The residue that stands out at this site is a proline, followed at once by a second one. The pair sits in a short loop between two strands of the target, offering a rigid, greasy surface with polar residues around it. The target is TssJ, a lipoprotein of the type VI secretion system, here from Zooshikella; TssJ sits at the outer membrane as part of the complex that anchors the secretion machine. The binder is a minibinder of 78 residues.

Structures and outcomes alike are computed: each verdict on binding rests on how the modelled interface is judged, and nothing here is measured.

Target sequence: MMKKRCSWPMTLCWGLITVAISGCSGVTEKITNLWSSPNAVKEIAVVAEPAANQNSATALDIVFVYENELVKQLPDTGPKWFQARAQWQQQYPQQFEWISLQIPPGQQVKQVTLPDRASDAQYIVGFANYLTEQGQYPFNLTPLKQVQIRLQADRIEVIDKTMN

Starting binder sequence: MYTVVRLYDPRGRSKYYYVDQDEDAGDLFQPDPNDPEQAGLRLQFLGHAESEEEAKRMIEEHKRDPEASARKYGVRLQ

This is the structural model for those sequences.
């Protein structure tokens, strides 16, 4: 009776089962989500150089996509995004969001206000209404941590301050 | 140095600001999308000024003749 009541292997099996339950898809998914955020972005700053966007204010949207399937549907230029965003809001009201900035040459936003769900985004991309084609290409922020977006005369440069 | 800007809506309401480039005015450049008065505003760059007096003059010049102001200060009329 004492050996069955003190069956150490059964207690260890319960401990191992608890560890295995921690490895179950439900618990693993929670732990994975906590430790492997789908993006690395912690902070975004925007710096407009003195000649930014051909000496014009820049409209800049940062888009947070929460459903991977939508990423392939994103427009391939800033101007196309600005034309499409109202339709995106109507069709996908819960599956994405964006923040908007308007930045004049020689100014900065040291810390952009991010949406509450920003850490859940599967993809984070910038679009700008640049006058030049070089500044109209989307830029992917998803793998970057301390992001600095530099608005130059004809193009946009993206820097991760943790790597420099 | 000051960055001189106009915030306006299609209804013709305008507000003018001049911001020292060393100041943190980030809330001016990221409008609150939940405030209807801010969400519809467009930001227009008027130029850079070396002093408050020049910034105030630039604003008055823009109010009088936006196209002439843009030519004088070398900016695009947006």
């Amino acid at each position: 009776m004492m050996k069955k009541r003190c069956s150490w292997p059964m207690t260890l099996c319960w401990g191992l089962i608890t560890v295995a339950i921690s490895g179950c898809s439900g618990v693993t998914e929670k732990i994975t989500n906590l430790w492997s955020s789908p993006n690395a972005v912690k902070e975004i700053a925007v710096v407009a150089e003195p000649a930014a966007n051909q000496n014009s204010a820049t409209a800049l949207d940062i888009v947070f996509v929460y459903e991977n399937e939508l990423v392939k549907q994103l427009p391939d230029t800033g101007p196309k995004w600005f034309q499409a965003r109202a339709q995106w809001q109507q069709q996908y009201p819960q599956q994405f969001e964006w923040i908007s900035l308007q930045i004049p040459p020689g100014q900065q936003v040291k810390q952009v206000t991010l949406p509450d769900r920003a850490s859940d985004a599967q993809y984070i991309v910038g679009f700008a209404n640049y006058l030049t084609e070089q500044g109209q290409y989307p830029f992917n922020l998803t793998p970057l941590k301390q992001v600095q977006i530099r608005l130059q005369a004809d193009r946009i440069e993206v820097i991760d301050k943790t790597m420099n | 140095m000051y960055t001189v800007v106009r915030l306006y809506d299609p209804r013709g309401r305008s507000k003018y600001y001049y911001v020292d480039q060393d100041e943190d005015a980030g809330d001016l450049f990221q409008p609150d999308p939940n405030d209807p008065e801010q969400a519809g505003l467009r930001l227009q760059f008027l130029g850079h000024a070396e002093s408050e007096e020049e910034a105030k003059r630039m604003i008055e010049e823009h109010k009088r003749d936006p196209e002439a102001s843009a030519r004088k200060y070398g900016v695009r009329l947006q």

The two prolines are target Pro104 and Pro105. The strand before them includes Gln102, the strand after them includes Gln107 and Val109, and two more loops, around Asn55 and Leu131, complete the site. In the starting model, binder Phe29, Leu43 and Phe45 cover the proline region, while Gly74, Arg76 and Gln78 lie along the other loops. Each mutant below is made on the template, meaning the best design so far.

## Mutant 1: Phe29Leu

Predicted binding affinity following Phe29Leu turns out lower. Phe29 is in a binder loop, where its backbone pairs with that of target Gln102 and its ring rests against Pro104, Gln107 and Val109. Leu29 keeps the backbone pairing, Pro104 and Val109, but loses Gln107. Further off, binder Gln30 lets go of Thr113 and Gln78 loses its contact with Ser56 and its hydrogen bond to Ala57, while Pro31 and Pro33 pick up Ser100 and Trp98. Probably the smaller, non-aromatic side chain covers too little of the site. The template stays as it was.

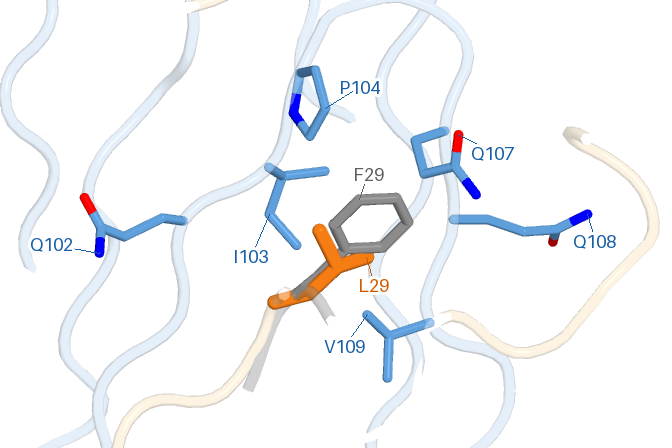
Phe29Leu in close-up, with the old side chain in gray, the new one in orange and target residues including Gln102, Pro104, Gln107 and Val109 in blue. The close-ups each come from a single predicted structure, whose polar contacts are dashed; only those that persist from model to model count as bonds in the text.

## Mutant 2: Arg76Asp

For Arg76Asp, the predicted affinity flag points down. In the template, Arg76 lies in a loop near the binder's C-terminus and rests along target Leu131. Asp76 only grazes Leu131, Asn55 and Ser56, and neighbouring Gln78 loses its contacts with Ser56 and Ala57. A likely reason is length: aspartate is much shorter than arginine, and its charge is the opposite one. The template is unchanged.

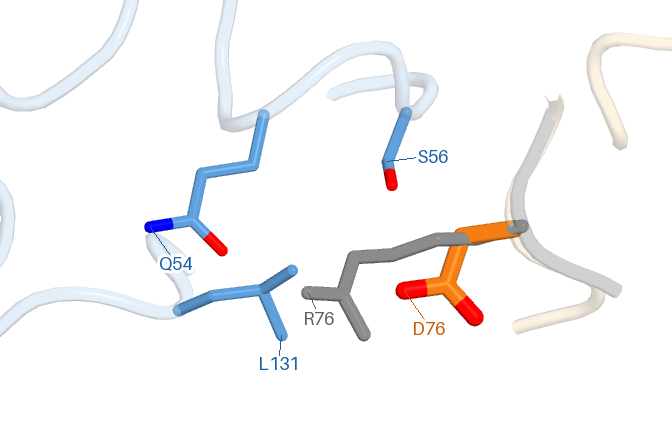
Arg76Asp in close-up, with target Gln54, Ser56 and Leu131.

## Mutant 3: Gln78Arg

Gln78Arg renders the binder more potent at binding the target, as far as the model can tell. Gln78, the last residue of the chain, touches target Ser56 and Ala57, and its side chain hydrogen-bonds to the backbone of Ala57. Arg78 gives up Ala57 but keeps Ser56, reaches Leu131 and hydrogen-bonds to the backbone of Asn129. The longer side chain plausibly helps by linking two target loops. Arg78 is carried forward into the template.

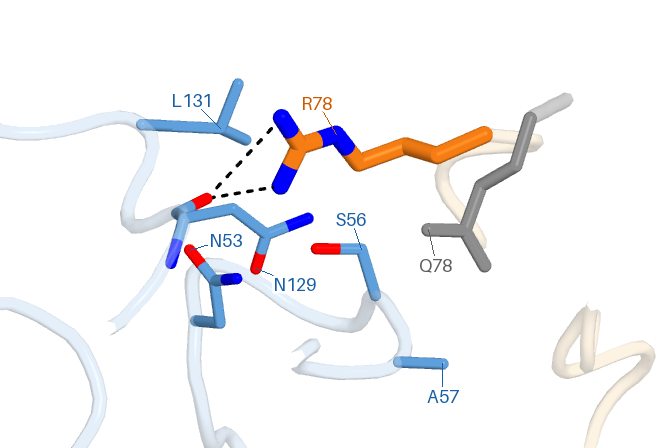
Gln78Arg in close-up, with target Asn53, Ser56, Ala57, Asn129 and Leu131.

## Mutant 4: Leu43Thr/Arg76Val

Set against the running best, the substitution set Leu43Thr/Arg76Val is predicted to underperform it. Leu43, on a binder strand, bonds through its backbone to target Gln102 and covers Gln102 and Pro104; Thr43 keeps all but Pro104. Val76 keeps the backbone pairing with Asn55 that Arg76 makes, but no longer reaches Leu131. Binder Gln30 also loses Thr113. Both new side chains are smaller, which may be why contact shrinks, but the two swaps come together and the loss can't be assigned to either. The template keeps Leu43 and Arg76.

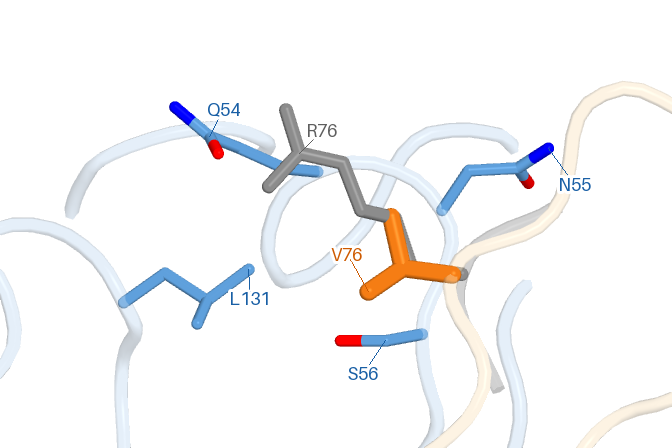
The Arg76Val swap in close-up, with target Gln54, Asn55, Ser56 and Leu131.

## Mutant 5: Val19Ile/His48Tyr

Val19Ile/His48Tyr and its expected consequence for complex formation with the target: a gain. Val19, on a binder strand, only grazes target Gln107, whereas the slightly larger Ile19 settles against it. His48, on another strand, touches Pro105 and hydrogen-bonds to its backbone. Tyr48 does the same and adds Pro50 and Gly106, with contact and backbone hydrogen bonds at both. A larger aromatic ring beside prolines is a sensible match, though the model doesn't show how much each swap contributes. Both enter the template.

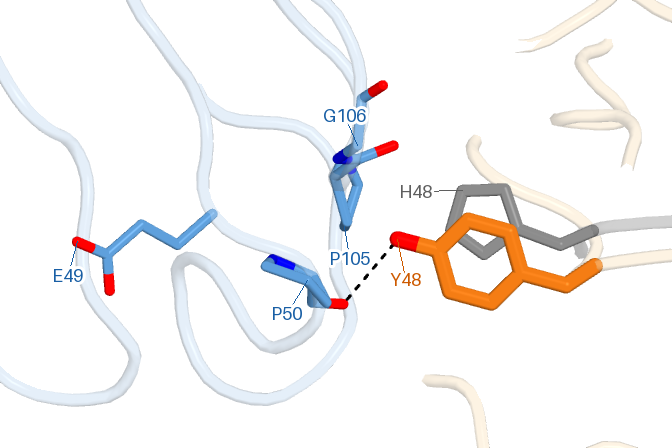
The His48Tyr swap in close-up, with target Glu49, Pro50, Pro105 and Gly106.

## Mutant 6: Pro31Leu

Modelled in complex with the target, the Pro31Leu variant is seemingly no different as a binder. Pro31 sits in a loop and comes only loosely near target Ser100. Leu31 pairs with Ser100 backbone to backbone and rests against Gln102; nearby, binder Pro33 meets Trp98 and Asn34 hydrogen-bonds to Gln89. These added contacts bring no predicted benefit, and nothing in the model says why. The template keeps Pro31.

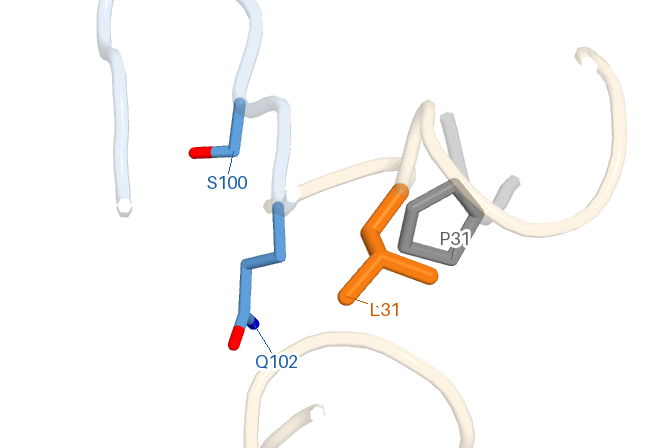
Pro31Leu in close-up, with target Ser100 and Gln102.

## Mutant 7: Phe29Tyr

Predicted binding affinity following Phe29Tyr turns out about unchanged. Every contact of Phe29 survives: the backbone pairing with target Gln102, and the packing against Pro104, Gln107 and Val109. Tyr29 adds a hydrogen bond to Gln107. The aromatic ring is probably what matters here, with the extra hydroxyl adding little. The template keeps Phe29.

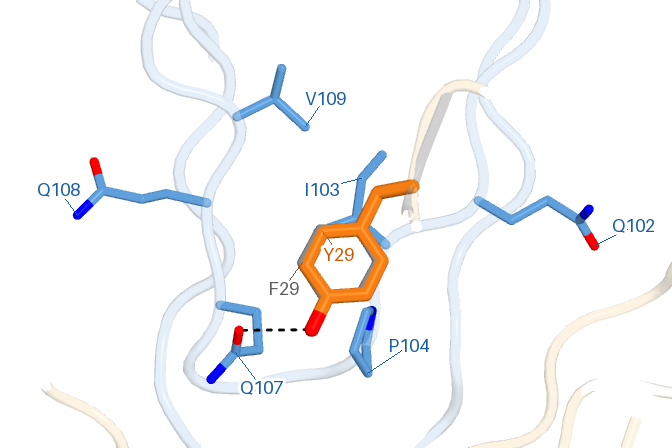
Phe29Tyr in close-up, with target residues including Gln102, Pro104, Gln107 and Val109.

## Mutant 8: Leu41Gln

For Leu41Gln, the predicted affinity flag reads flat. Residue 41 is in a binder loop and meets the target through its backbone, which hydrogen-bonds to Gln102. That bond is the same with either residue, and neither side chain shows a contact of its own, so the change in polarity presumably goes unnoticed by the target. The template keeps Leu41.

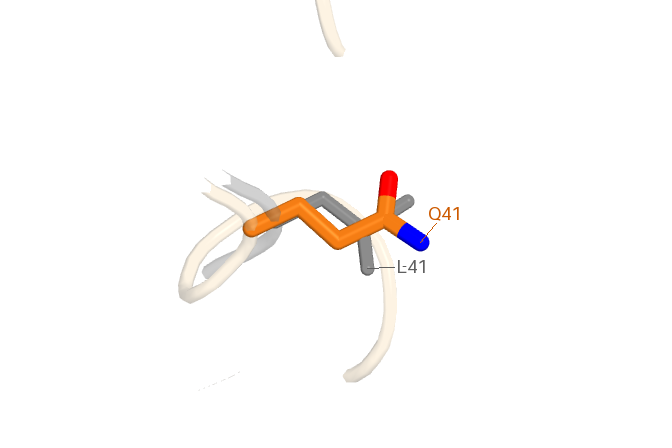
Leu41Gln in close-up, with no target residue near enough to be drawn.

## Mutant 9: Gly74Asn

Gly74Asn renders the binder neither more nor less potent at binding the target, by prediction. Gly74, in a loop, hydrogen-bonds through its backbone to target Asn55, and Asn74 does the same. The modest, uncharged side chain seems to be tolerated without adding anything. The template keeps Gly74.

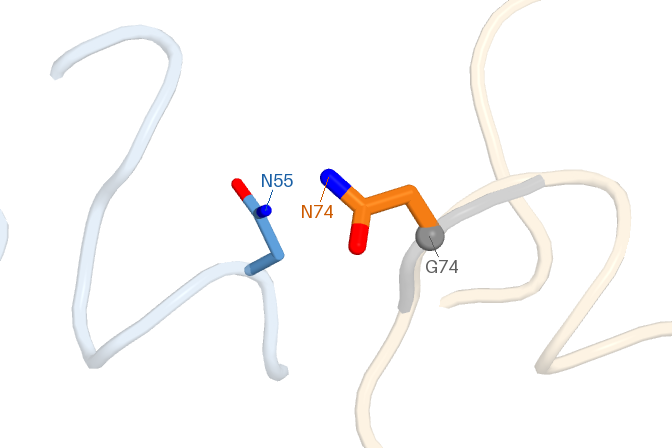
Gly74Asn in close-up, with target Asn55.

## Mutant 10: Phe29Lys

Set against the running best, Phe29Lys is predicted to underperform it by a wide margin. Phe29's pairing with target Gln102 and its cover over Pro104, Gln107 and Val109 all vanish, and Lys29 finds no lasting contact in their place. The whole binder shifts on the target, and Gln30 loses both its contact with Thr113 and its hydrogen bond there. A flexible, charged chain is likely a poor replacement for an aromatic ring against proline and valine. The template keeps Phe29.

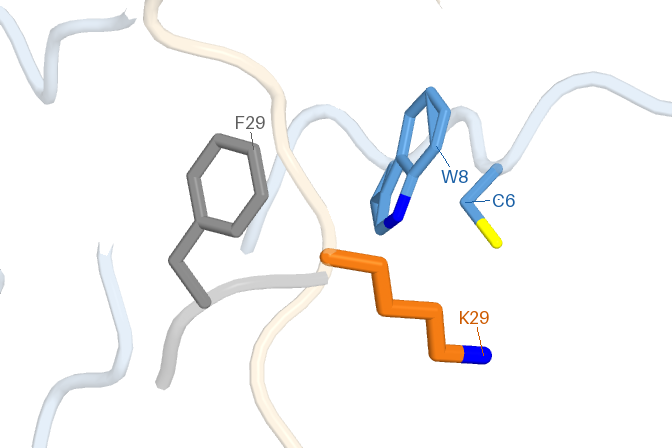
Phe29Lys in close-up, the old binder laid onto the new pose, with target Cys6 and Trp8.

## Mutant 11: Arg42Asn

Arg42Asn and its expected consequence for complex formation with the target: no real difference. Arg42 is on the same binder strand as Leu43, but it merely brushes target Gln102, and so does Asn42. With so little contact to begin with, losing length and charge probably costs little. The template keeps Arg42.

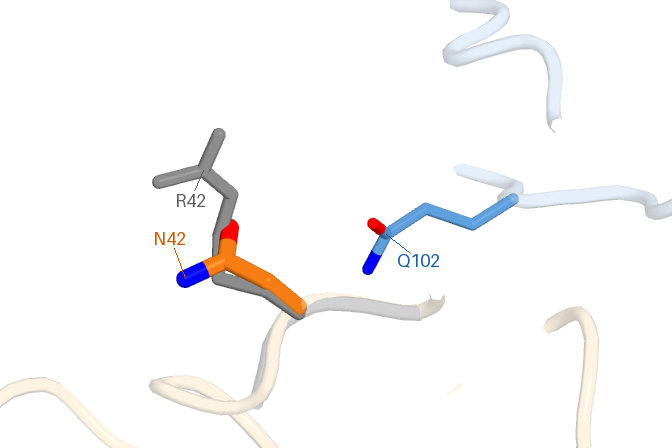
Arg42Asn in close-up, with target Gln102.

## Mutant 12: Arg42Lys

Modelled in complex with the target, the Arg42Lys variant is seemingly no different as a binder. Lys42 keeps the positive charge and the same faint touch on target Gln102. Elsewhere, the backbone of binder Ile19 gains a hydrogen bond to Gln107, with no predicted benefit. The likely reading is that this side chain contributes little at the interface. The template keeps Arg42.

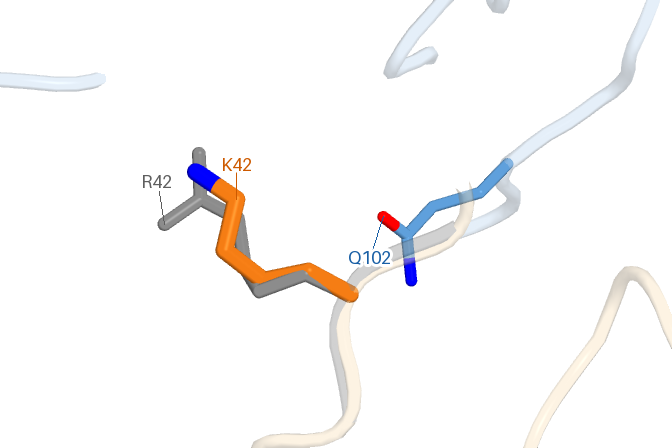
Arg42Lys in close-up, with target Gln102.

## Mutant 13: Thr3Tyr/Pro10Gly

Predicted binding affinity following Thr3Tyr/Pro10Gly turns out far lower. Thr3, on the binder's first strand, touches target Pro104 and Gln107 and hydrogen-bonds to Gln107. Pro10, in a loop, has no lasting contact with the target. With both swaps in place, the model can't settle on where the binder sits, so there are no new contacts to read. Tyrosine is much bulkier than threonine and may not fit, but glycine also loosens the chain, and the two effects aren't separated. The template is unchanged.

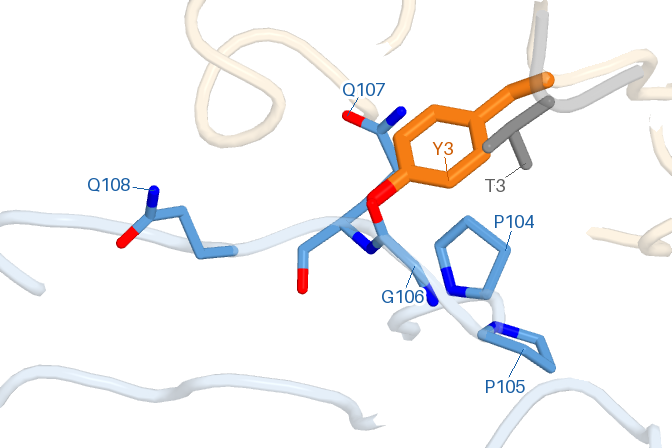
The Thr3Tyr swap in close-up, laid onto the earlier design's pose, with target residues including Pro104, Pro105 and Gln107.

## Mutant 14: Leu41Thr/Phe45Met

For Leu41Thr/Phe45Met, the predicted affinity flag points down. Thr41 keeps the backbone hydrogen bond to target Gln102. Phe45, on a strand, spreads over Asn55, Ser56, Ala57, Pro104 and Pro105, and Met45 holds only Pro105. Binder Arg76 loses a hydrogen bond to Gln54, while Ile19 gains one to Gln107 through its backbone. Losing the broad aromatic ring is the likelier cause, though neither swap is tested alone. The template keeps Leu41 and Phe45.

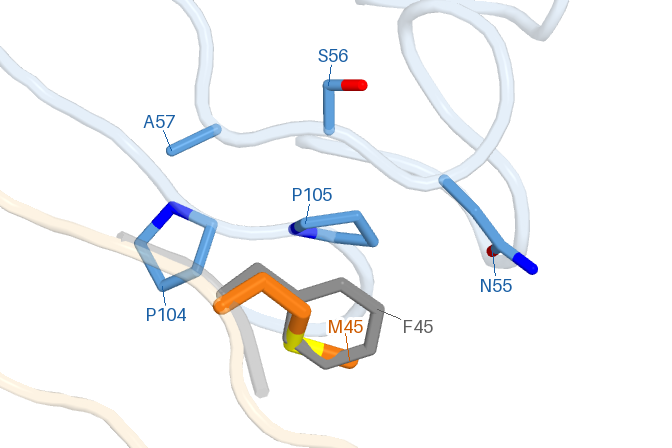
The Phe45Met swap in close-up, with target Asn55, Ser56, Ala57, Pro104 and Pro105.

## Mutant 15: Arg78Tyr

Arg78Tyr renders the binder less potent at binding the target, according to the model. Arg78 touches target Ser56, Asn129 and Leu131 and hydrogen-bonds to the backbone of Asn129; Tyr78 keeps none of this. Binder Gln30 also loses Thr113, Phe45 loses Ser56, and Arg76 loses its backbone pairing with Asn55. Tyrosine lacks arginine's charge and flexible length, which may be what this spot uses. The template keeps Arg78.

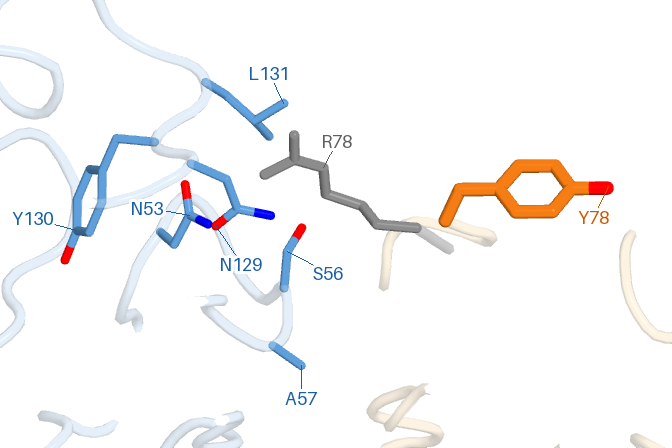
Arg78Tyr in close-up, with target residues including Ser56, Ala57, Asn129 and Leu131.

## Mutant 16: Ile19Ser/Val75His

Set against the running best, the substitution set Ile19Ser/Val75His is predicted to underperform it by a wide margin. Ile19 rests against target Gln107, and Val75, in a loop, just skims Asn55. The model finds no dependable placement for the double mutant. Serine is smaller and more polar than isoleucine, and histidine is bulkier and more polar than valine; either change could be at fault. The template is unchanged.

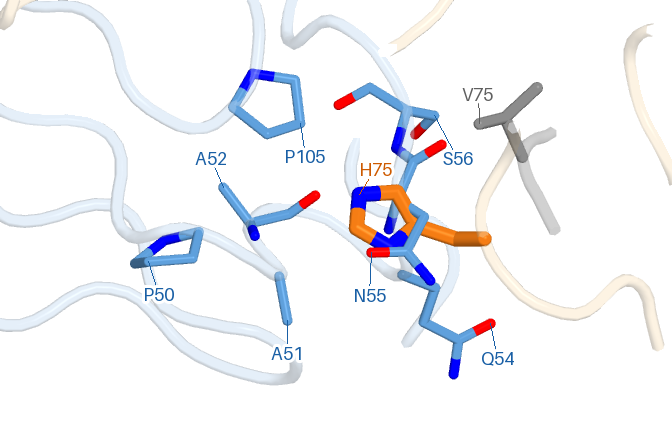
The Val75His swap in close-up, laid onto the earlier design's pose, with target residues including Pro50, Gln54, Asn55 and Pro105.

## Mutant 17: Leu43Gln

Leu43Gln and its expected consequence for complex formation with the target: a heavy loss. Leu43 bonds through its backbone to target Gln102 and covers Gln102 and Pro104. With Gln43 the binder's position can no longer be predicted reliably. Glutamine is close to leucine in size, so its polarity is the likelier problem. The template keeps Leu43.

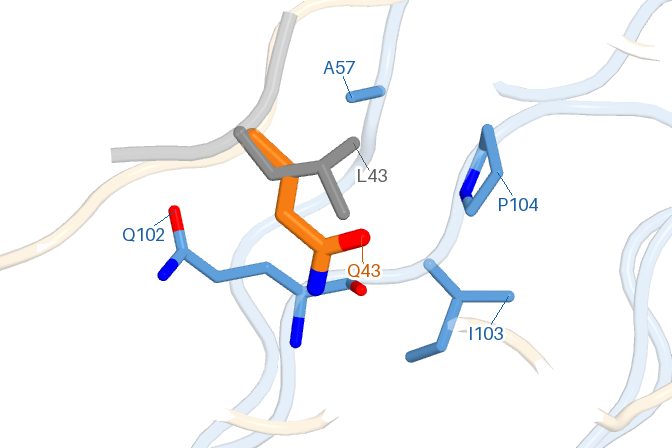
Leu43Gln in close-up, laid onto the earlier design's pose, with target Ala57, Gln102, Ile103 and Pro104.

## Mutant 18: Gly26Met/Gly74Glu

Modelled in complex with the target, the Gly26Met/Gly74Glu variant is seemingly a much weaker binder. Gly26, in a loop, skims target Gln108 and Val109, and Met26 gains firmer contact with Val109. Glu74 loses the backbone hydrogen bond to Asn55. Arg76 then drops its hydrogen bond to Gln54, its backbone pairing with Asn55 and its contact with Leu131, while Ile19 gains a backbone hydrogen bond to Gln107. The longer, charged Glu74 is a reasonable suspect, but Met26 isn't cleared. The template is unchanged.

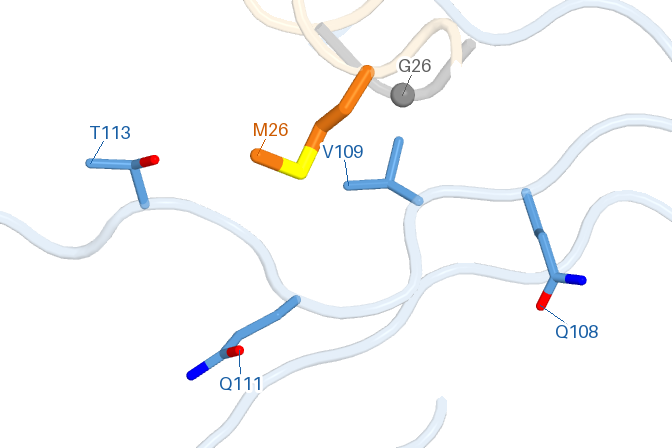
The Gly26Met swap in close-up, with target Gln108, Val109, Gln111 and Thr113.

## The best design

The best design by prediction is the template as it stands after Val19Ile/His48Tyr. It differs from the start by Gln78Arg, Val19Ile and His48Tyr.

Final binder sequence: MYTVVRLYDPRGRSKYYYIDQDEDAGDLFQPDPNDPEQAGLRLQFLGYAESEEEAKRMIEEHKRDPEASARKYGVRLR

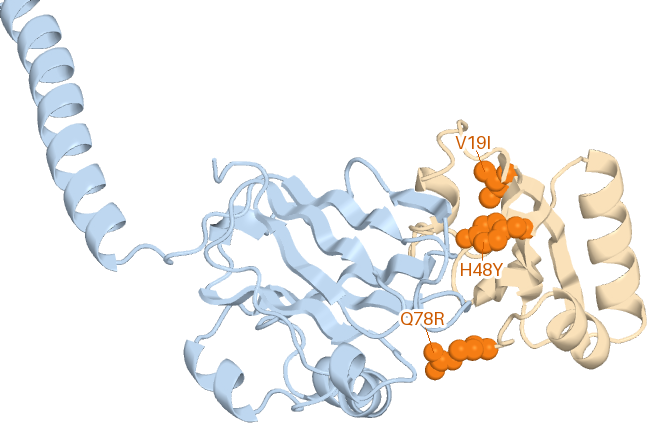
The whole final complex, with the target in pale blue, the binder in pale orange and the side chains that differ from the start as orange spheres.

## What this target wants from a binder

The predictions favor greasy and aromatic side chains around target Pro104 and Pro105. Position 29 wants an aromatic ring: phenylalanine and tyrosine come out alike, leucine falls short, and lysine is far worse. Position 43 wants leucine; glutamine alone is very costly, and threonine is part of a losing pair. Phenylalanine at 45 and tyrosine at 48 look like good choices, but both were only tried alongside other swaps. The same doubt covers position 19, where isoleucine is in a winning pair and serine in a losing one, and position 3, where the small threonine looks safer than tyrosine.

Along the loops around Asn55 and Leu131, the predictions favor long, positively charged side chains. Arginine at 78 does better than glutamine or tyrosine, and arginine at 76 does better than aspartate; valine there also loses, though in a pair. Position 74 works through its backbone and accepts glycine or asparagine, while glutamate is best avoided until it is tested alone.

Positions 31 and 42 tolerate the swaps tried, as does 41 with glutamine, so they are places to adjust other properties rather than to seek affinity. What to avoid is polarity or charge where the binder covers the prolines, and short side chains where it has to reach Leu131. Extra contacts alone aren't a reliable guide, since several mutants gain some with no predicted benefit.